Shaping a minibinder against an MIP18 family-like protein

The starting design is an 85-residue minibinder, with a phenylalanine-rich opening loop followed by two helices. It lies against an MIP18 family-like domain-containing protein from Actinomycetota. Nothing here rests on binding measurements; every structure and outcome is computed.

Target sequence: MTAVTWPGEVVARDQAVAEKVWEALGTVQDPELDEPITDLKFVTTVEIDRGDDGPEVAVRLRLPTYFCAPNFAYLMVADAYDAVAALPEVSRTSVRLDDHFASDEINSGVAARAGFVGSFPTEAIGELEELRQTFQRKAYLASLDRMTKRLAADGVEFDAYTSLRIGDLPAGLETDSLMRRRSDVGLPLTEMSLVMVEHDGEAMSAERLPKRLRFAKSVRVSIEGNGIFCRGLLETRYGDEKTPGTRSGIGDLESADLGMPTLRSKS

Starting binder: MFFFFSFFFFNYPFDEGKHKETLIEKVEKVIPALREMKKYVEKRLEELGDDESNSAQRAFLEFILEMAKEQEKVFEKRLEKLKSQ

Co-folded model of the target and the binder:
Amino acid sequence: MTAVTWPGEVVARDQAVAEKVWEALGTVQDPELDEPITDLKFVTTVEIDRGDDGPEVAVRLRLPTYFCAPNFAYLMVADAYDAVAALPEVSRTSVRLDDHFASDEINSGVAARAGFVGSFPTEAIGELEELRQTFQRKAYLASLDRMTKRLAADGVEFDAYTSLRIGDLPAGLETDSLMRRRSDVGLPLTEMSLVMVEHDGEAMSAERLPKRLRFAKSVRVSIEGNGIFCRGLLETRYGDEKTPGTRSGIGDLESADLGMPTLRSKS
Amino acid sequence: MFFFFSFFFFNYPFDEGKHKETLIEKVEKVIPALREMKKYVEKRLEELGDDESNSAQRAFLEFILEMAKEQEKVFEKRLEKLKSQ
Repeated sequence: MTAVTWPGEVVARDQAVAEKVWEALGTVQDPELDEPITDLKFVTTVEIDRGDDGPEVAVRLRLPTYFCAPNFAYLMVADAYDAVAALPEVSRTSVRLDDHFASDEINSGVAARAGFVGSFPTEAIGELEELRQTFQRKAYLASLDRMTKRLAADGVEFDAYTSLRIGDLPAGLETDSLMRRRSDVGLPLTEMSLVMVEHDGEAMSAERLPKRLRFAKSVRVSIEGNGIFCRGLLETRYGDEKTPGTRSGIGDLESADLGMPTLRSKS
Repeated sequence: MFFFFSFFFFNYPFDEGKHKETLIEKVEKVIPALREMKKYVEKRLEELGDDESNSAQRAFLEFILEMAKEQEKVFEKRLEKLKSQ
């Protein structure tokens, strides 16, 4: 099908795909920091090519240091790939990590998974699942602590905590986050499900609850402290950056202007 | 549970086999990245006041600084060995 299209029509179509890609990338969390990789400015470029089967998307990531832990880096690259590849508007996806001591190994491993379903070595598959579960459990604990802070602010007595069910929780961001994280770790999601549960979903005793919540708070504080430190490192490496959503219209910008994706449309 | 900071992770095995030149290049990039982190931490310590309310944050930054210094020494020694052989 060879229809004549105006240059402005092509640009508008690529822009719409780029916006969907950016939204999808915004669902990918840094597991350590529990923040979207888009907000952390890890996404340096989003490039769109017109392929025979539809738009082909290339995403590049860069992390705060050359030596960030490879297991965290691997998970972010894999999650970004999955998020973009799931878009029906995208026919082919490439996500690559730049400027990391293990970037070749990470990029190859993620690409091989996409192209070799069922051919992954059992050890590699098991390791990836362990990494995902570890990060998801930490994010869940942080979300639990945030929920208990909300409950305390609303005047819910501690004695009631072990009796709370999902349907009792207030509407809002804390509940939405908790439910997402419960889903990730395989915990019950129905309105009648207990909020305070052990890792296997069993009811948590009032005797054990204080220790669990102190631990959850420790995890949340650690995650937030790491975020502050990591943002400081990023500013040291990249210097001043434009605020998100402001763009001068000057051509492609380097990583310093990461509030918006670097968009490329190939003809 | 543990403080999972990226820079405390160096259990990832470097390939010591047939990729000596690639390993040299990687180590040569790790060292200045560690020095950048040290400079950031030193700057934060200078900005931090002597107030007791900052004692936990100071202890955290001092721990990070000492770890970065140790890792720098480890990689500098590794680079010397790689280049001498």

The binder's first helix runs past the target's loop residues Tyr66 and Phe67 toward a target helix bearing Phe229, Leu233 and Thr236. The binder's opening loop and second helix also reach Phe229, while its Tyr12, Phe14 and Lys26 gather around target Phe101. Each candidate is compared with the template, the best design so far.

1. Imagine a binder that differs from the template only by Ala33Tyr. How would its affinity compare? It is predicted to be lower. Ala33, in the first helix, rests against target Phe67, and with tyrosine the complex has no reliable placement. A large ring probably does not fit where a methyl group did.

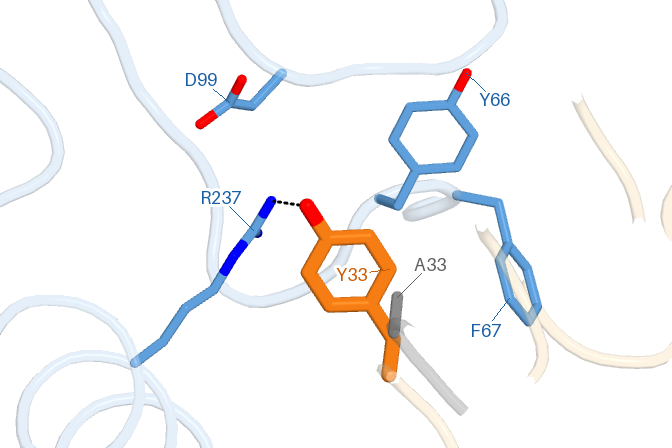
Ala33Tyr near target Tyr66 and Phe67, with the old side chain gray, the new one orange and the target's residues blue. Throughout, dashed lines are the polar contacts of just the one model drawn; some don't hold up in repeat predictions, and the text doesn't count them.

2. Which way does Phe3Leu move binding? Neither way, by prediction. Phe3, in the binder's opening loop, has no lasting partner. Leucine reaches target Phe135, but binder Phe4 leaves target Phe72, so one hydrophobic contact may simply replace another. The template stands.

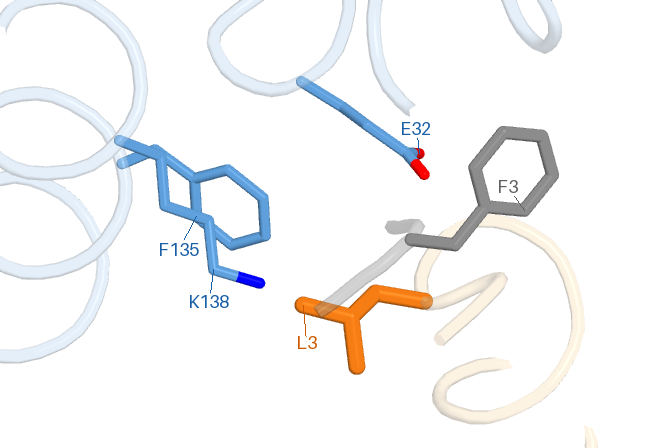
Phe3Leu near target Glu32, Phe135 and Lys138, with the old binder laid onto the new pose.

3. Would you keep a candidate with Tyr12Thr and Ala33Val, or drop it? Drop it, as predicted binding suffers. The binder's loop residue Tyr12 covers target Pro70, Phe101 and Ala102, a span threonine is probably too short to match, while branched valine may crowd target Phe67. No dependable pose emerges, and either change could be responsible.

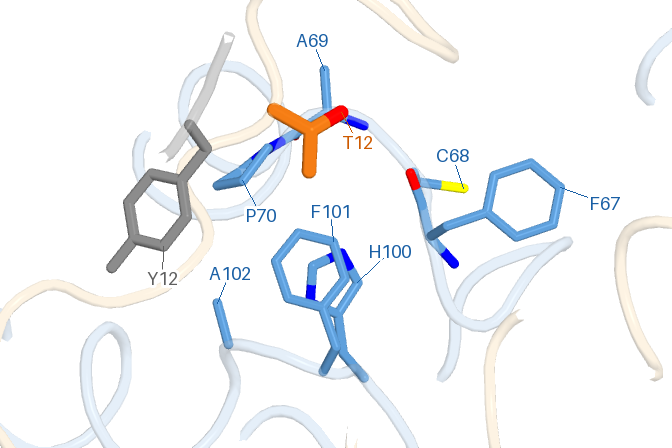
Tyr12Thr near target Pro70, Phe101 and Ala102, with the candidate laid onto the earlier pose.

4. Suppose Lys26Phe were present. Would the binder be poorer? Yes, it is predicted to be. From the first helix, Lys26 lies against target Phe101, hydrogen-bonds to its backbone and forms a salt bridge with target Glu105. Phenylalanine can offer packing but neither polar interaction, which may explain why the candidate's position becomes uncertain.

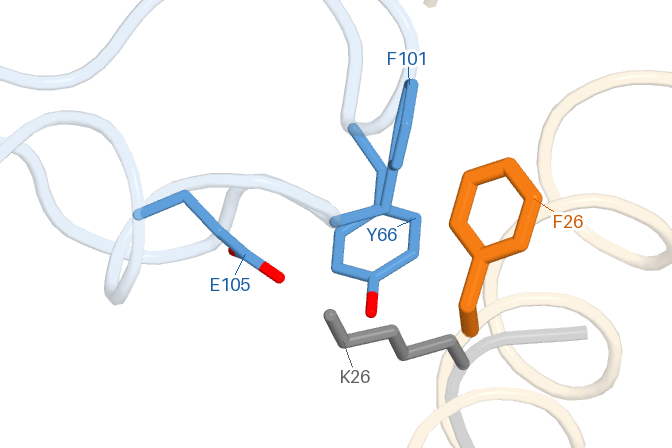
Lys26Phe near target Phe101 and Glu105, with the candidate laid onto the earlier pose.

5. Does a candidate with Lys26Leu and Lys29Leu bind less well than the template? Yes, less well in the model, and without a clear pose. Binder position 26 again lacks the amino group that engaged target Phe101 and Glu105. That could suffice, though replacing Lys29, which lies along target Tyr66, may contribute too.

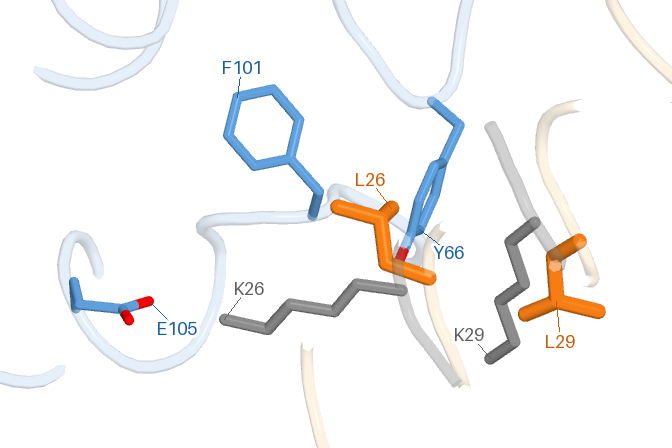
Lys26Leu and Lys29Leu near target Tyr66, Phe101 and Glu105, with the candidate laid onto the earlier pose.

6. Is Phe7Asn with Lys29Val an improvement? No, it is a predicted regression, with no trustworthy placement. The binder's loop residue Phe7 has no regular target partner, so contacts do not explain any effect there. Valine may be too short for target Tyr66 and suits a helix less well than lysine, but neither change is tested alone.

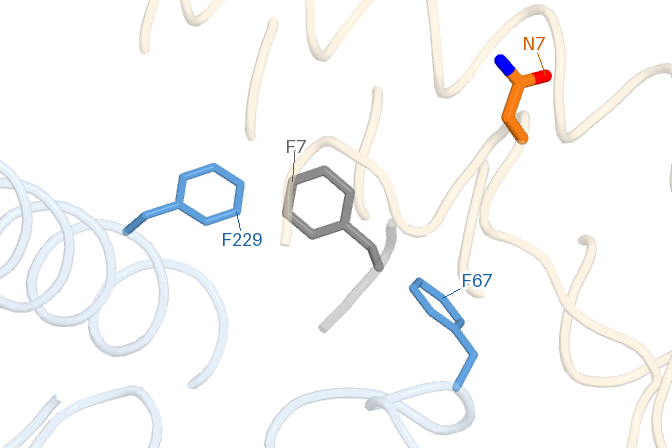
Phe7Asn near target Phe67 and Phe229, with the candidate laid onto the earlier pose.

7. Picture the template with just Phe7Tyr and Ala33Phe. How would affinity compare? It is expected to fall, and the pose is again unresolved. Tyrosine only adds a hydroxyl to a binder residue with no stable contact. The ring at binder position 33, beside target Phe67, is the likelier cause, given the first candidate.

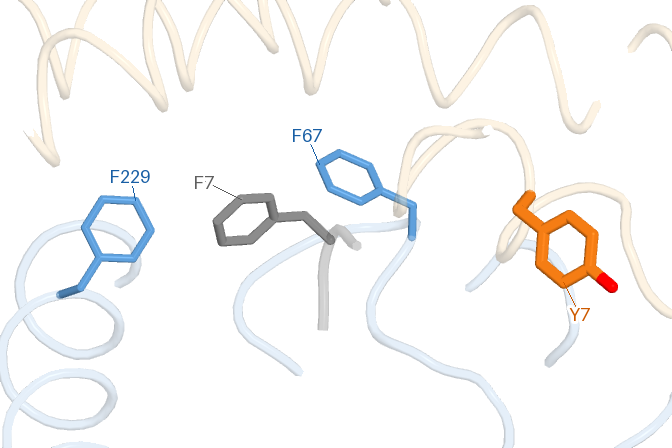
Phe7Tyr near target Phe67 and Phe229, with the candidate laid onto the earlier pose.

8. In which direction do Phe5Ser and Ser6Lys take binding? Upward, by prediction. In the binder's loop, Phe5 gives up target Phe229, and its replacement serine hydrogen-bonds to target Glu32. Where Ser6 had no lasting partner, lysine forms salt bridges with target Asp30 and Glu32 and leans on Phe72, while its backbone hydrogen-bonds to Glu32 and to the backbone of Ala69. The pose shifts, bringing binder Phe7 onto target Pro64, Thr65 and Cys230. Matching an acidic patch with a positive charge and a hydroxyl plausibly anchors the loop. The pair shares the credit and enters the template.

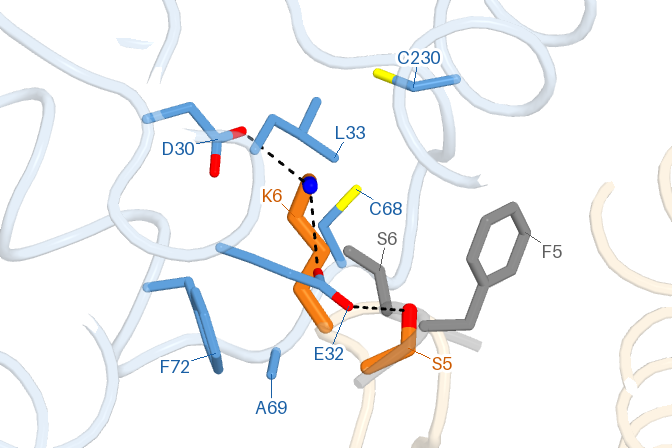
Phe5Ser and Ser6Lys near target Asp30, Glu32, Ala69 and Phe72.

9. Should a candidate with Lys18Tyr and Glu36Ile be kept or dropped? Keep it, since modelled binding improves. Tyrosine at binder loop position 18 still lies against target Glu105, trading lysine's salt bridge for a hydrogen bond. In the first helix, Glu36 only grazed target Thr236, whereas isoleucine packs against Thr236 and Arg237. Nearby, binder Phe8 gains target Phe229 and Tyr40 gains Thr236, while Phe7 and Met37 shed some contacts. Added nonpolar contact may drive the gain, though the changes cannot be separated. Both join the template.

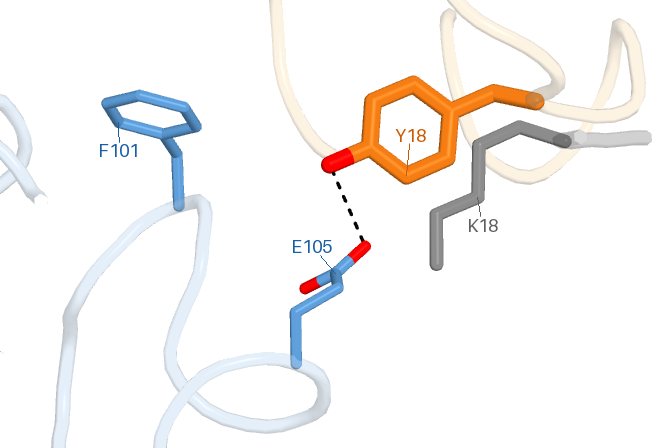
Lys18Tyr near target Phe101 and Glu105.

10. Suppose the binder's loop carried Phe4Tyr and Phe10Met. Would it be a poorer binder? No, it is predicted to be about as good. Phe4 has no settled partner, and tyrosine only skims target Glu32 and Asn226. Flexible methionine sits more fully on target Phe67 than Phe10 did, apparently to little effect. Neither is retained.

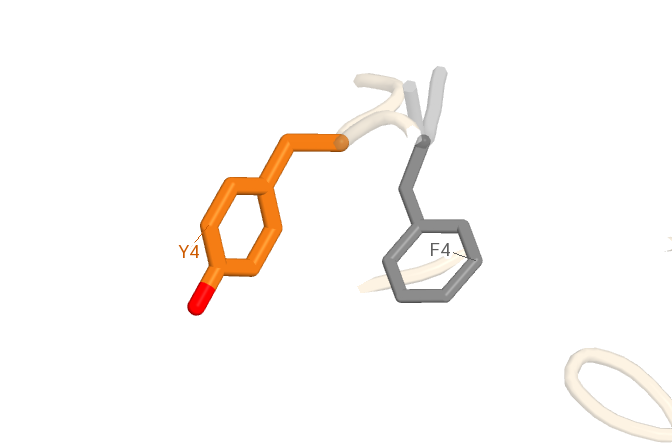
Phe4Tyr, with no target residue close enough to be drawn.

11. Does the Phe4Leu candidate bind less well? No, just as well in the prediction. Leucine finds target Asn226 and Phe229, which Phe4 did not hold. Binder Phe7 and Tyr12 also add contacts, but Phe8 leaves Phe229. The loop seems to rearrange without net benefit, so the template stays.

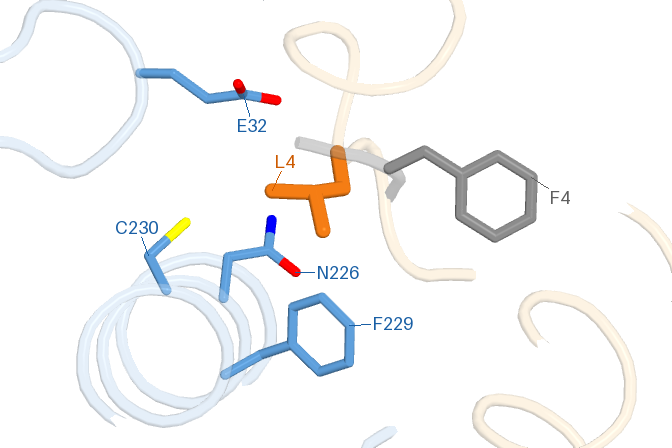
Phe4Leu near target Asn226, Phe229 and Cys230, with the old binder laid onto the new pose.

12. Does Ala33Ser represent an improvement? Yes, a predicted improvement. Serine keeps alanine's contact with target Phe67, adds packing on Tyr66 and hydrogen-bonds to the Tyr66 backbone. This tight spot appears to admit a small hydroxyl, whereas every candidate with a larger side chain here fared worse on the starting template. The serine is carried forward.

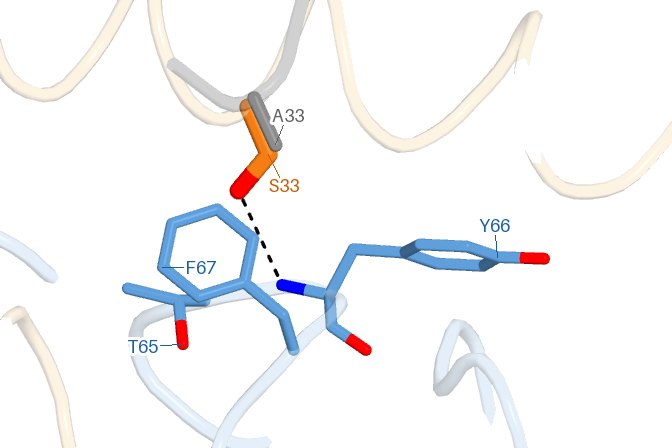
Ala33Ser near target Thr65, Tyr66 and Phe67.

13. Imagine adding only Ser5Tyr and Phe14Leu to the binder's loop. How would affinity compare? It is predicted to be roughly unchanged. Tyrosine bonds to target Glu32 through its backbone instead of a serine hydroxyl, and reaches target Phe72, Leu131 and Phe135. Leucine loses Phe14's hold on target Phe101. Binder Phe4 picks up contacts while Phe3 and Lys6 lose some. Gains and losses may cancel, and the template stands.

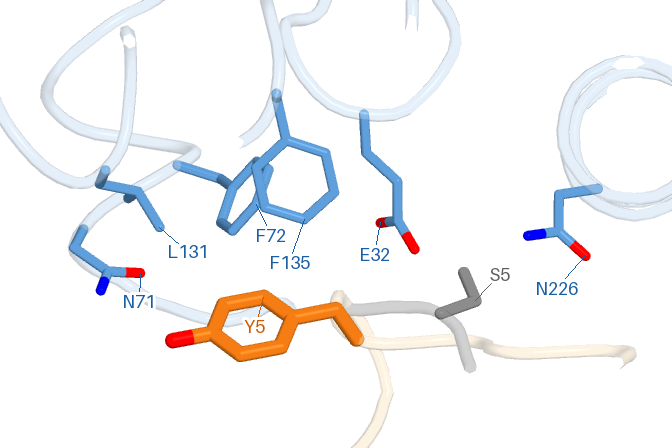
Ser5Tyr near target Glu32, Phe72, Leu131 and Phe135.

14. Which way does binding go with Phe4Leu and Val30Ile? The model shows no shift. Binder position 4 exchanges a backbone hydrogen bond with target Asn226 for packing on Asn226 and Phe229. In the first helix, isoleucine keeps Val30's contact with target Tyr66 but not with Phe101, which binder Tyr18 and Lys26 also stop packing against. New loop contacts may compensate. Neither change is adopted.

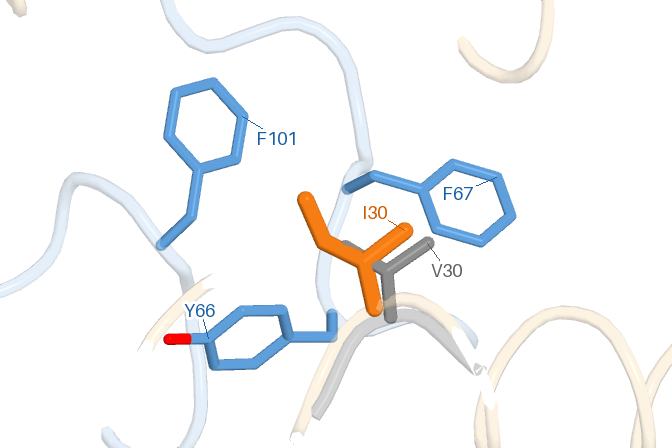
Val30Ile near target Tyr66, Phe67 and Phe101.

15. Would you keep Lys38Ile with Glu76Gln, or drop it? It makes no difference, as computed binding holds level. These positions, in the binder's first and second helices respectively, have no sustained target contact before or after, so their charges probably matter little to the interface. The template remains.

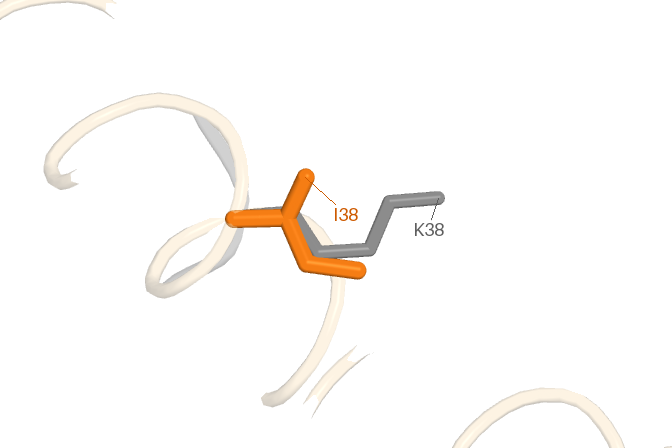
Lys38Ile, with no target residue close enough to be drawn.

16. Suppose Phe4Leu alone were made on the present template. Would the binder be poorer? No, it is expected to do about as well. Leucine now has no regular partner, the backbone hydrogen bond to target Asn226 disappears, and binder Phe3 leaves target Ser222. These contacts seem dispensable, but the change earns no place in the template.

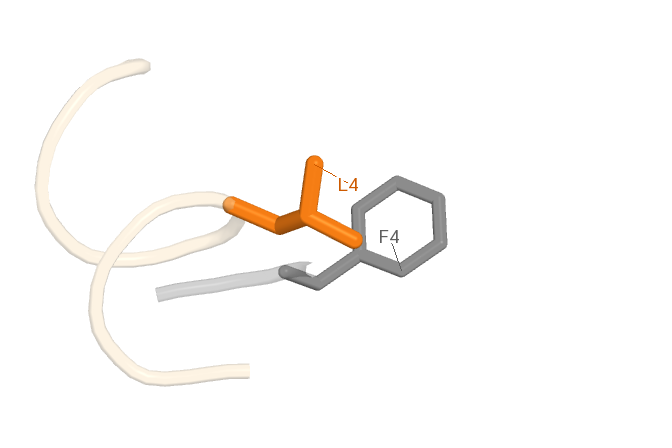
Phe4Leu, with no target residue close enough to be drawn.

17. Does a candidate with Val41Thr and Glu76Gln bind less well? No, equally well by prediction. Val41, in the binder's first helix, packs against target Phe229, which the more polar threonine only brushes. Binder position 76 stays clear of the target. Neighbouring residues may cover Phe229 well enough, and the template is unchanged.

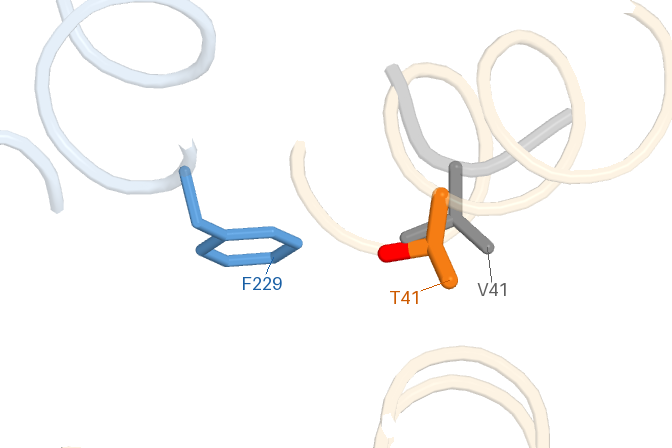
Val41Thr near target Phe229.

The best design overall is candidate 12, carrying Phe5Ser, Ser6Lys, Lys18Tyr, Ala33Ser and Glu36Ile. It is predicted to bind far better than the starting design, with a confidently modelled interface.

Final binder: MFFFSKFFFFNYPFDEGYHKETLIEKVEKVIPSLRIMKKYVEKRLEELGDDESNSAQRAFLEFILEMAKEQEKVFEKRLEKLKSQ

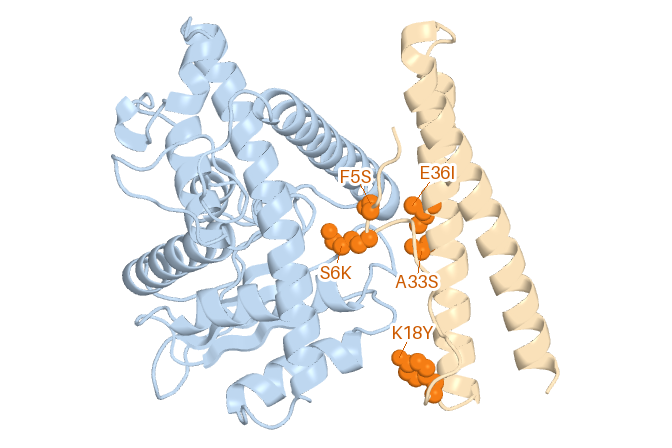
The whole final complex, with the target pale blue, the binder pale orange and the side chains that differ from the start as orange spheres.

What does this target want from a binder? The predictions favor hydrophobic coverage secured by well-placed polar groups. Binder Phe7, Phe10, Val30, Leu34 and Met37 cover the target loop from Pro64 to Cys68, while Ile36, Tyr40 and Leu61 meet the helix from Phe229 to Arg237. The favored polar groups are Lys6, introduced with Ser5, facing target Asp30 and Glu32; Lys26 at the backbone of target Phe101; Tyr18, introduced with Ile36, at target Glu105; and a small serine at position 33 bonding to the backbone of target Tyr66.

The predictions argue against bulk at binder position 33 and purely hydrophobic residues at 26. They also suggest caution in shortening Tyr12 or Lys29, though those were changed only in pairs. The changes tried at binder positions 3, 4, 38, 41 and 76 leave predicted binding about level.